The target is a C1q domain-containing protein from Pinctada imbricata.

Target sequence: MVAFTGVLTGTITLGDEQVLIYNKVLLNVGNGYNIKSGHFVAPVSGIYSVSVSLMGFQSNSVHLQLVKDGKELVRLWTAIGSHRLGAQTIAVQLRKNEAVWVRRRKETGGKIYGGEPFNTFSVVLVASGVYQ

Starting minibinder: SKDEDKEIAILAVVKALQAAGEEVRTPNDEPVSFDKRSKSLKVRIYKGQIKTFKWALKNTKKKFKALRKEIKANLKAAKKKLKAAKKEN

Every structure and binding outcome here is a computer prediction, not a measurement.

Problem. Binder Asp5, in the first helix, forms a salt bridge with target Lys24 and rests against target Leu26. What does p.Asp5Ala do?

Solution. The modelled interaction gets much weaker, and the candidate cannot be placed reliably. Alanine has no charge to offer the lysine, so the salt bridge is probably an important anchor.

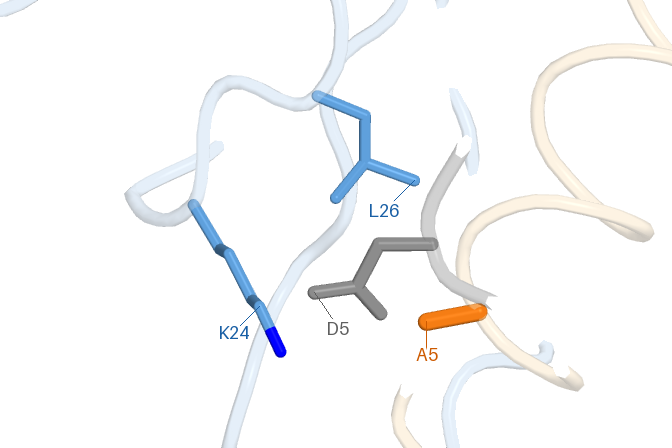
The p.Asp5Ala site, with the old side chain gray, the new one orange, and target Lys24 and Leu26 blue. Throughout, dashed lines are the polar contacts of just the one model drawn; the text follows the consensus of the predictions, so the two can differ.

Problem. In the binder's second helix, Arg44 hydrogen-bonds to the backbone of target Ser128, and Trp55 touches target Met1 and Leu27. Its loop residue Thr26 has no regular partner. How does p.Thr26Ala/p.Arg44Leu/p.Trp55Phe fare?

Solution. It scores below the incumbent, still the starting design, and its placement is uncertain. Losing the arginine's hydrogen bond or shrinking the aromatic ring could be responsible.

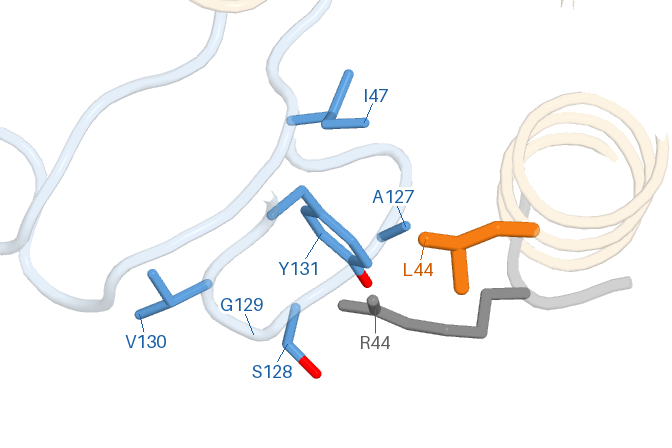
Mutation p.Arg44Leu near target Ile47, Ser128 and Tyr131.

Problem. Binder Val13 lies against target Val124, while the binder's Phe34 makes no lasting contact. What follows from p.Val13Phe/p.Phe34Tyr?

Solution. This is a poorer predicted binder, with no dependable binding geometry. Phenylalanine may be too bulky against the target's strands, though the two mutations are not separated.

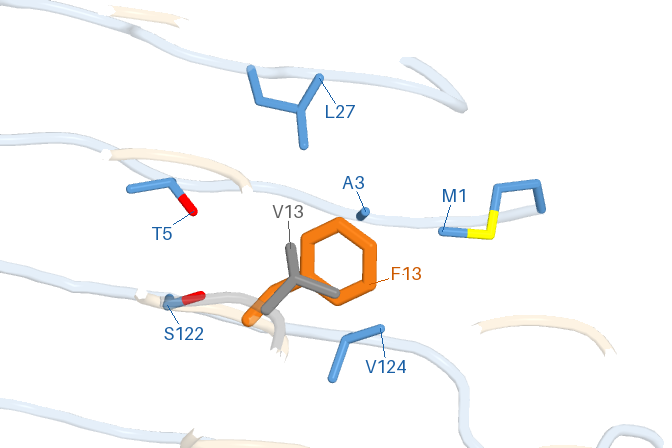
Mutation p.Val13Phe near target Ala3, Leu27 and Val124.

Problem. Binder Val13 and Ile45 touch target Val124 and Val126, respectively. What happens when they trade side chains in p.Val13Ile/p.Ile45Val?

Solution. The modelled interaction gets stronger, and this candidate becomes the incumbent. Both positions keep their partners and Ile13 also reaches target Ala3, although binder Ala16 loses touch with target Val124. Isoleucine's extra carbon plausibly fills hydrophobic space, but either mutation could contribute.

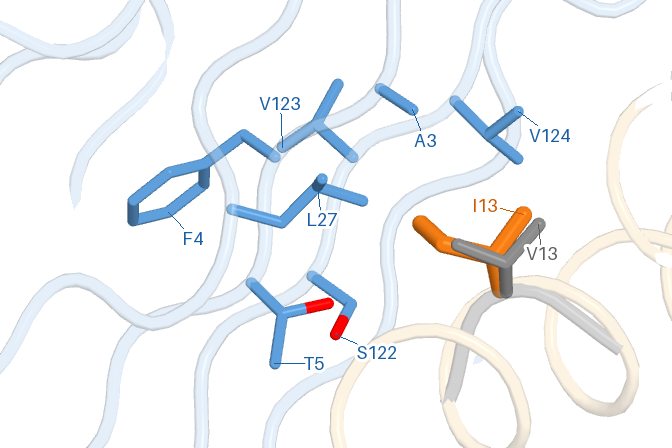
Mutation p.Val13Ile near target Ala3, Thr5 and Val124.

Problem. Binder Ile13 now meets target Ala3 and Val124. The binder's Leu41 and Arg44 both touch target Tyr131, the leucine also reaching target Ile47. How does p.Ile13Leu/p.Leu41Lys/p.Arg44Val compare?

Solution. It scores far below the incumbent and yields no trustworthy complex. A charge placed beside hydrophobic side chains is one possible cause.

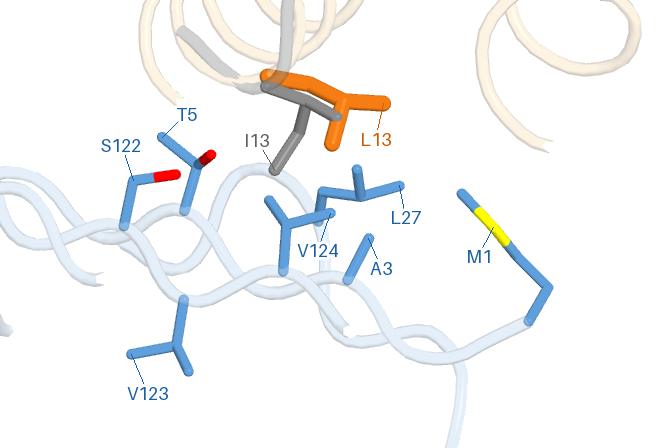
Mutation p.Ile13Leu near target Ala3, Leu27 and Val124.

Problem. Arg25, on the binder's strand, hydrogen-bonds to the target backbone at Leu73 and Ala91 and touches target Val92. In the following loop, binder Asp29 forms salt bridges with target Lys68 and Lys71 and touches target Leu73, while binder Arg37 has no settled partner. What does p.Arg25Lys/p.Asp29Ser/p.Arg37Asp do?

Solution. Predicted binding gets much weaker, leaving the arrangement unresolved. Removing the carboxylate that faces two lysines may account for part of the loss.

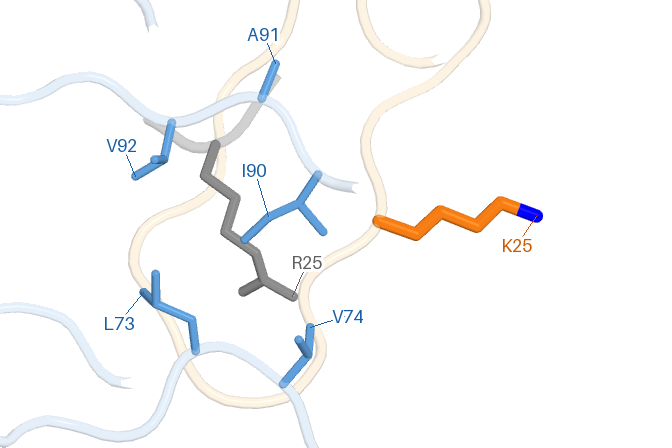
Mutation p.Arg25Lys, overlaid on the earlier pose, near target Leu73, Ala91 and Val92.

Problem. Binder Ala19, in the first helix, touches target Thr89, and the binder's strand residue Val24 meets target Ile47 and Ala91. What comes of p.Ala19Leu/p.Val24Leu?

Solution. The candidate scores about level with the incumbent, which stays. Leu19 has no consistent contact, and Leu24 keeps only target Ala91. Elsewhere, gains such as a hydrogen bond to target Gln88 may offset losses such as the salt bridge to target Lys68.

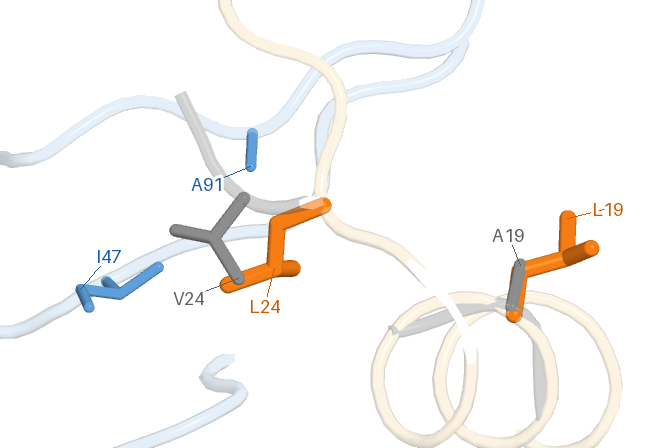
Mutations p.Ala19Leu/p.Val24Leu, with the old binder overlaid on the new pose, and target Ile47 and Ala91.

Problem. Binder Asp5 pairs with target Lys24, binder Glu23 grazes target Ala91, and binder Trp55 covers target Met1 and Leu27. How does p.Asp5Lys/p.Glu23Phe/p.Trp55Tyr fare?

Solution. The result is a far poorer predicted binder that cannot be positioned with confidence. Lys5 would probably repel the target lysine, consistent with the earlier cost of removing Asp5, though the other mutations may add to this.

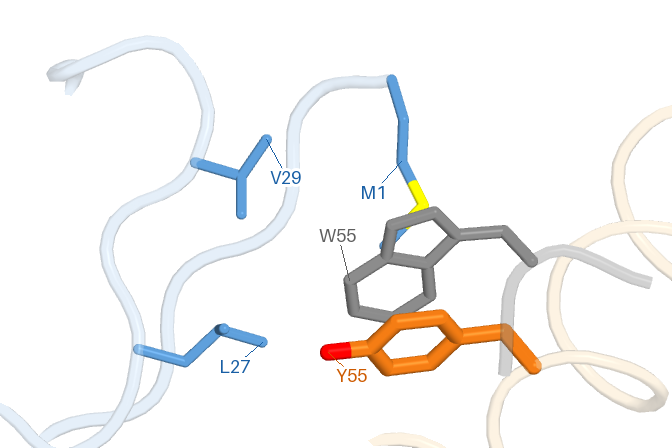
Mutation p.Trp55Tyr near target Met1, Leu27 and Val29.

Problem. Binder Ile13 sits against target Ala3 and Val124, while binder Ala20 and Val45 share target Val126. What is the effect of p.Ile13Ala/p.Ala20Ile/p.Val45Ile?

Solution. The modelled interaction weakens sharply, and no clear binding mode emerges. A gap at position 13 or crowding at position 20 could unseat the first helix.

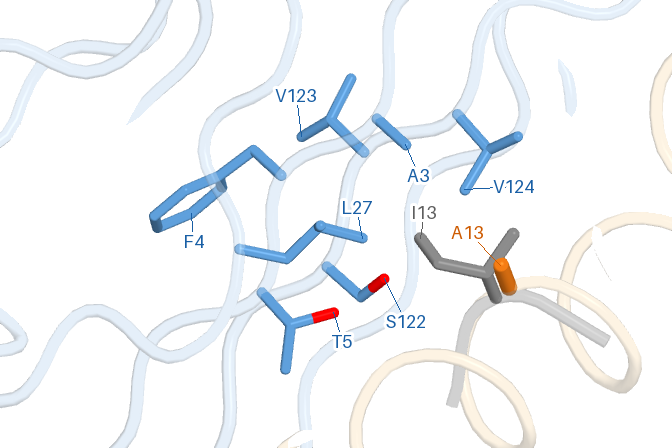
Mutation p.Ile13Ala near target Ala3, Thr5 and Val124.

Problem. Binder Leu41, in the second helix, leans on target Ile47 and Tyr131. What does p.Leu41Phe do?

Solution. It gives a far better predicted binder and the new incumbent. Phe41 keeps the same partners, so its broad ring may simply fit them better, particularly the tyrosine. The binder's loop also gains packing against target Gln93 and Lys68, while its Val45 eases away from target Val126.

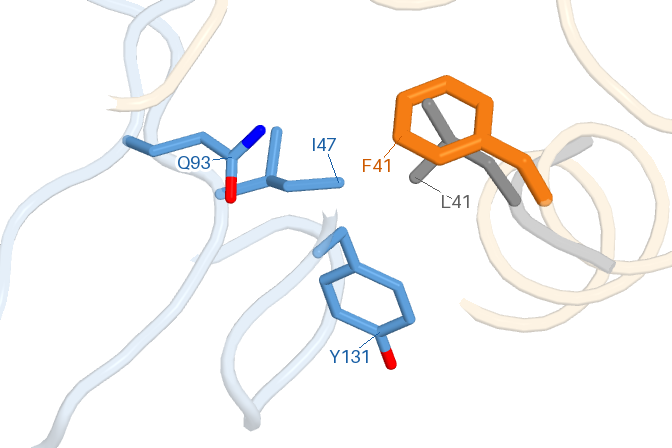
Mutation p.Leu41Phe near target Ile47, Gln93 and Tyr131.

Problem. Binder Ala12 brushes target Thr5 and Ser122, binder Leu17 touches target Val126, and binder Phe41 meets target Ile47 and Tyr131. How does p.Ala12Met/p.Leu17Ile/p.Phe41Gln compare?

Solution. This candidate scores far below the incumbent. Met12 reaches target Thr5 and Thr120, and Ile17 spans target Val124 and Val126, but Gln41 retains only target Tyr131. Exchanging the ring for a polar amide probably outweighs the added packing.

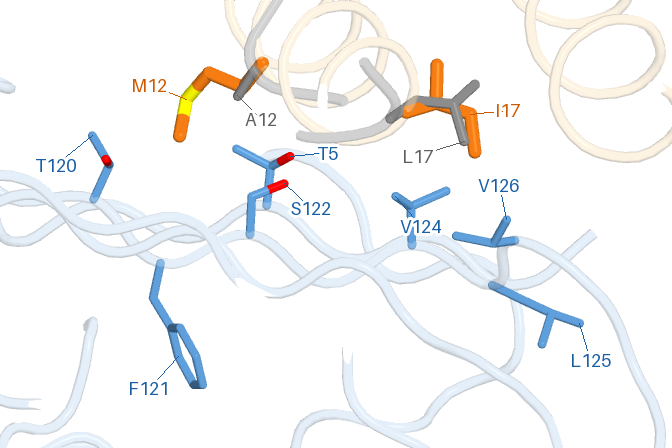
Mutations p.Ala12Met/p.Leu17Ile near target Thr5, Thr120, Val124 and Val126.

Problem. Binder Ile13 contacts target Ala3 and Val124, while binder Arg25 touches target Val92 and hydrogen-bonds with target Leu73, Ala91 and Gln93. What follows from p.Ile13Asn/p.Arg25Tyr?

Solution. Modelled binding becomes much weaker, with no reliable structure to inspect. Burying polar asparagine against hydrophobic residues is likely costly, and the tyrosine may contribute too.

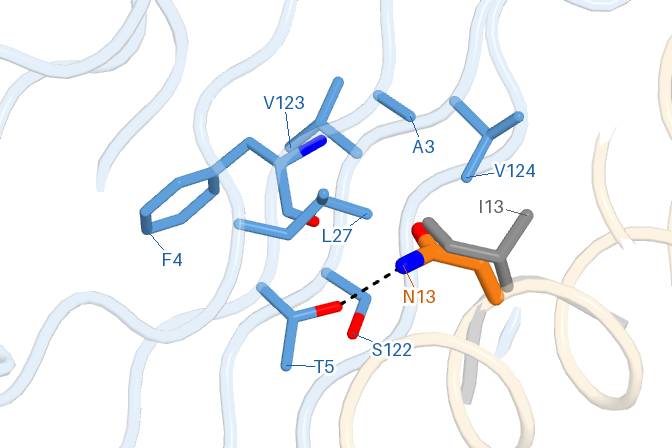
Mutation p.Ile13Asn near target Ala3, Leu27 and Val124.

Problem. Starting from those same contacts of binder Ile13 and Arg25, what does p.Ile13Leu/p.Arg25Phe do?

Solution. It is a poorer predicted binder than the incumbent. Leu13 adds target Leu27, and Phe25 lies against target Leu73, Val74, Ile90 and Val92 while its backbone pairs with target Ala91 and Gln93. Binder Val24 loses target Ile47, but with so much gained, the contacts do not readily explain the decline.

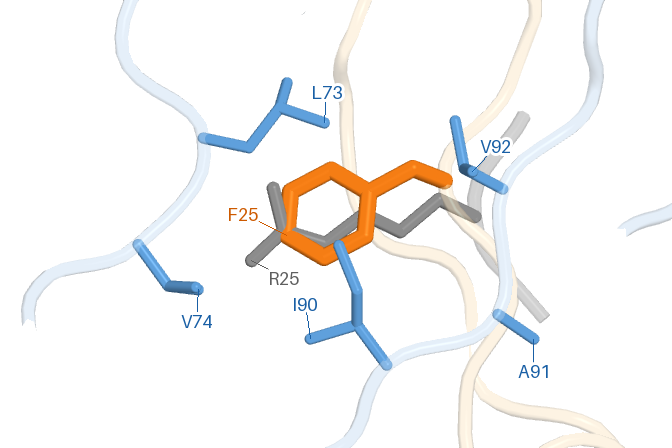
Mutation p.Arg25Phe near target Leu73, Val74, Ile90 and Val92.

Problem. Binder Arg44 rests against target Tyr131. What happens when p.Arg44Asp reverses its charge?

Solution. The modelled interaction is essentially unchanged, and the incumbent is kept. Asp44 still touches the tyrosine and also hydrogen-bonds to it, suggesting that this position does not need a positive charge.

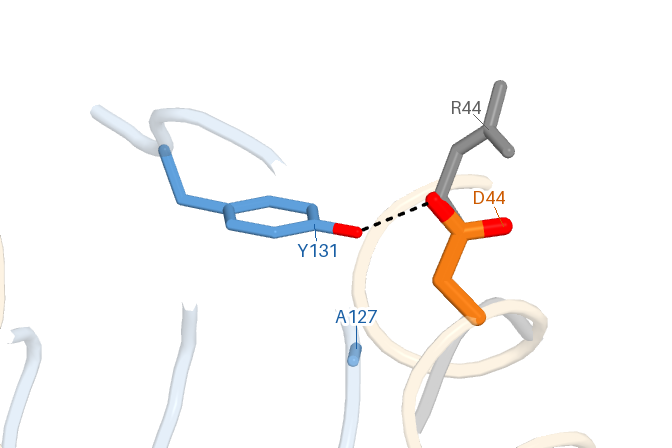
Mutation p.Arg44Asp near target Ala127 and Tyr131.

Problem. Binder Pro27 touches target Gln93 and hydrogen-bonds through its backbone to target Lys68. Binder Ala12 only skims target Thr5 and Ser122, as binder Val45 does target Ile47 and Val126. How does p.Ala12Gln/p.Pro27Val/p.Val45Ile fare?

Solution. It scores above the incumbent and replaces it. Gln12 settles against target Thr5, Val27 against target Gln132, and the restored Ile45 against target Ile47 and Val126. Binder Thr26 now touches target Tyr131 and hydrogen-bonds to the backbone of target Gln132, while binder Arg25 and Phe41 lose target Leu73 and Ile47, respectively. Removing proline may let the loop meet the target's tail, but no mutation can be credited alone.

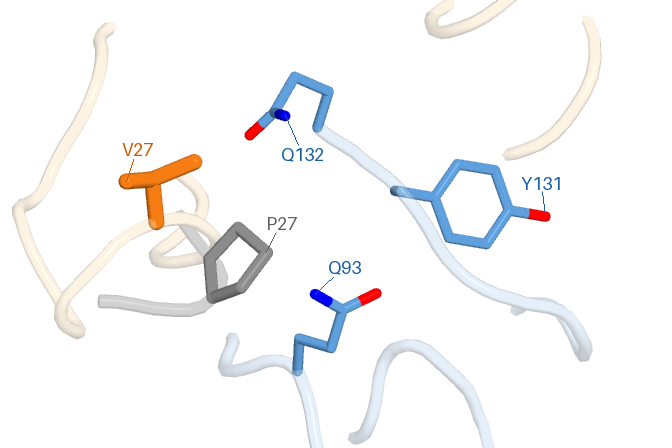
Mutation p.Pro27Val near target Gln93, Tyr131 and Gln132.

Problem. Binder Phe41 now touches only target Tyr131. What is the effect of p.Phe41Ser?

Solution. The predicted interaction gets far weaker. Ser41 still contacts the tyrosine, but binder Thr26 lets go of the target's tail and binder Ala20 loses target Val126. A small polar side chain apparently cannot replace the ring's broad surface.

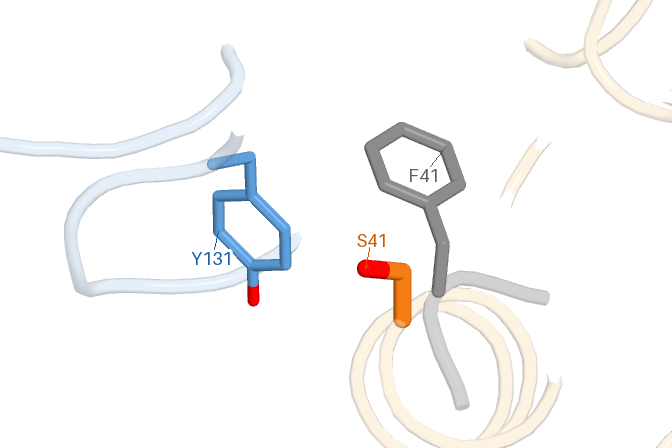
Mutation p.Phe41Ser beside target Tyr131.

Problem. Binder Ala9 nestles among target Thr5, Leu26 and Leu27, its backbone hydrogen-bonding to the threonine. Binder Ile13 meets target Ala3 and Val124, and binder Trp55 meets target Met1. What comes of p.Ala9Tyr/p.Ile13Ser/p.Trp55Phe?

Solution. A much poorer predicted binder results, its position on the target in doubt. Tyrosine may not fit where alanine sits, and serine probably gives up hydrophobic packing.

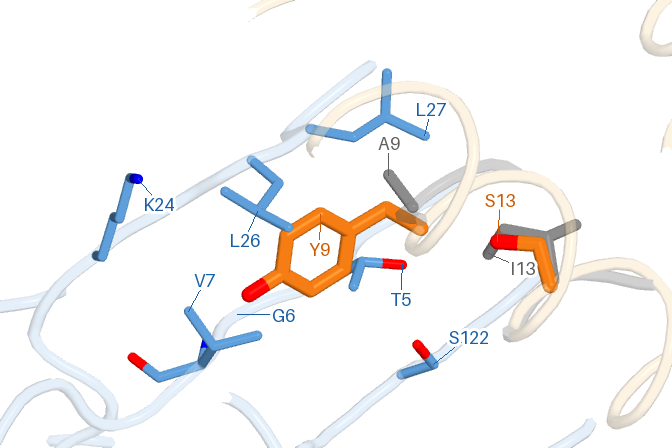
Mutations p.Ala9Tyr/p.Ile13Ser, overlaid on the earlier pose, near target Thr5, Leu26 and Leu27.

Problem. Binder Arg25 pairs backbone to backbone with target Ala91 and Gln93 and touches target Val92. What does p.Arg25Tyr do on its own?

Solution. The candidate scores below the incumbent. Tyr25 keeps those contacts and adds target Ile90, but binder Thr26 loses target Tyr131 and Gln132. The ring may shift the adjoining loop unfavorably.

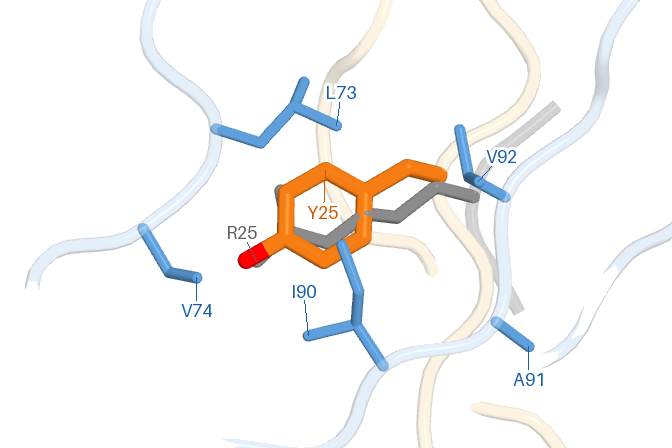
Mutation p.Arg25Tyr near target Ile90, Ala91 and Val92.

The best design carries p.Ala12Gln/p.Val13Ile/p.Pro27Val/p.Leu41Phe, with position 45 back at its original isoleucine. It is a far better predicted binder than the start, and its interface is modelled with confidence.

Final sequence: SKDEDKEIAILQIVKALQAAGEEVRTVNDEPVSFDKRSKSFKVRIYKGQIKTFKWALKNTKKKFKALRKEIKANLKAAKKKLKAAKKEN

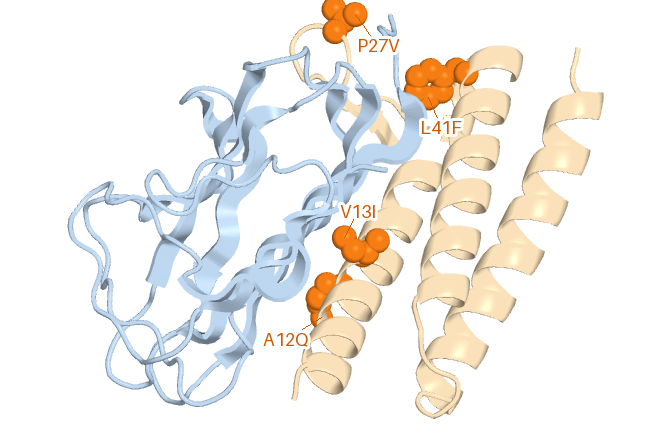
The final complex, with the target pale blue, the binder pale orange, and side chains that differ from the start as orange spheres.

The predictions favor a binder that lays a largely hydrophobic helix face across target Ala3, Thr5, Leu26, Leu27, Val124 and Val126. The clearest preferences, each isolated by a single mutation, are aspartate at binder position 5, facing target Lys24, and phenylalanine at binder position 41, against target Tyr131. Combined mutations suggest, less firmly, isoleucine at position 13 and small residues at 9 and 20, while both valine and isoleucine at 45 appear in improved candidates.

Along target Ala91 to Gln93, the predictions favor a paired binder strand with arginine rather than an aromatic residue at position 25. In the best design, the loop that follows reaches the target's tail and sets binder Asp29 against target Lys68. Binder position 44 tolerates either arginine or aspartate. The modelled results argue against removing the acid at 5, putting polar side chains at 41, or making position 13 tiny, polar or aromatic, and they show that extra contacts alone need not make a better predicted binder.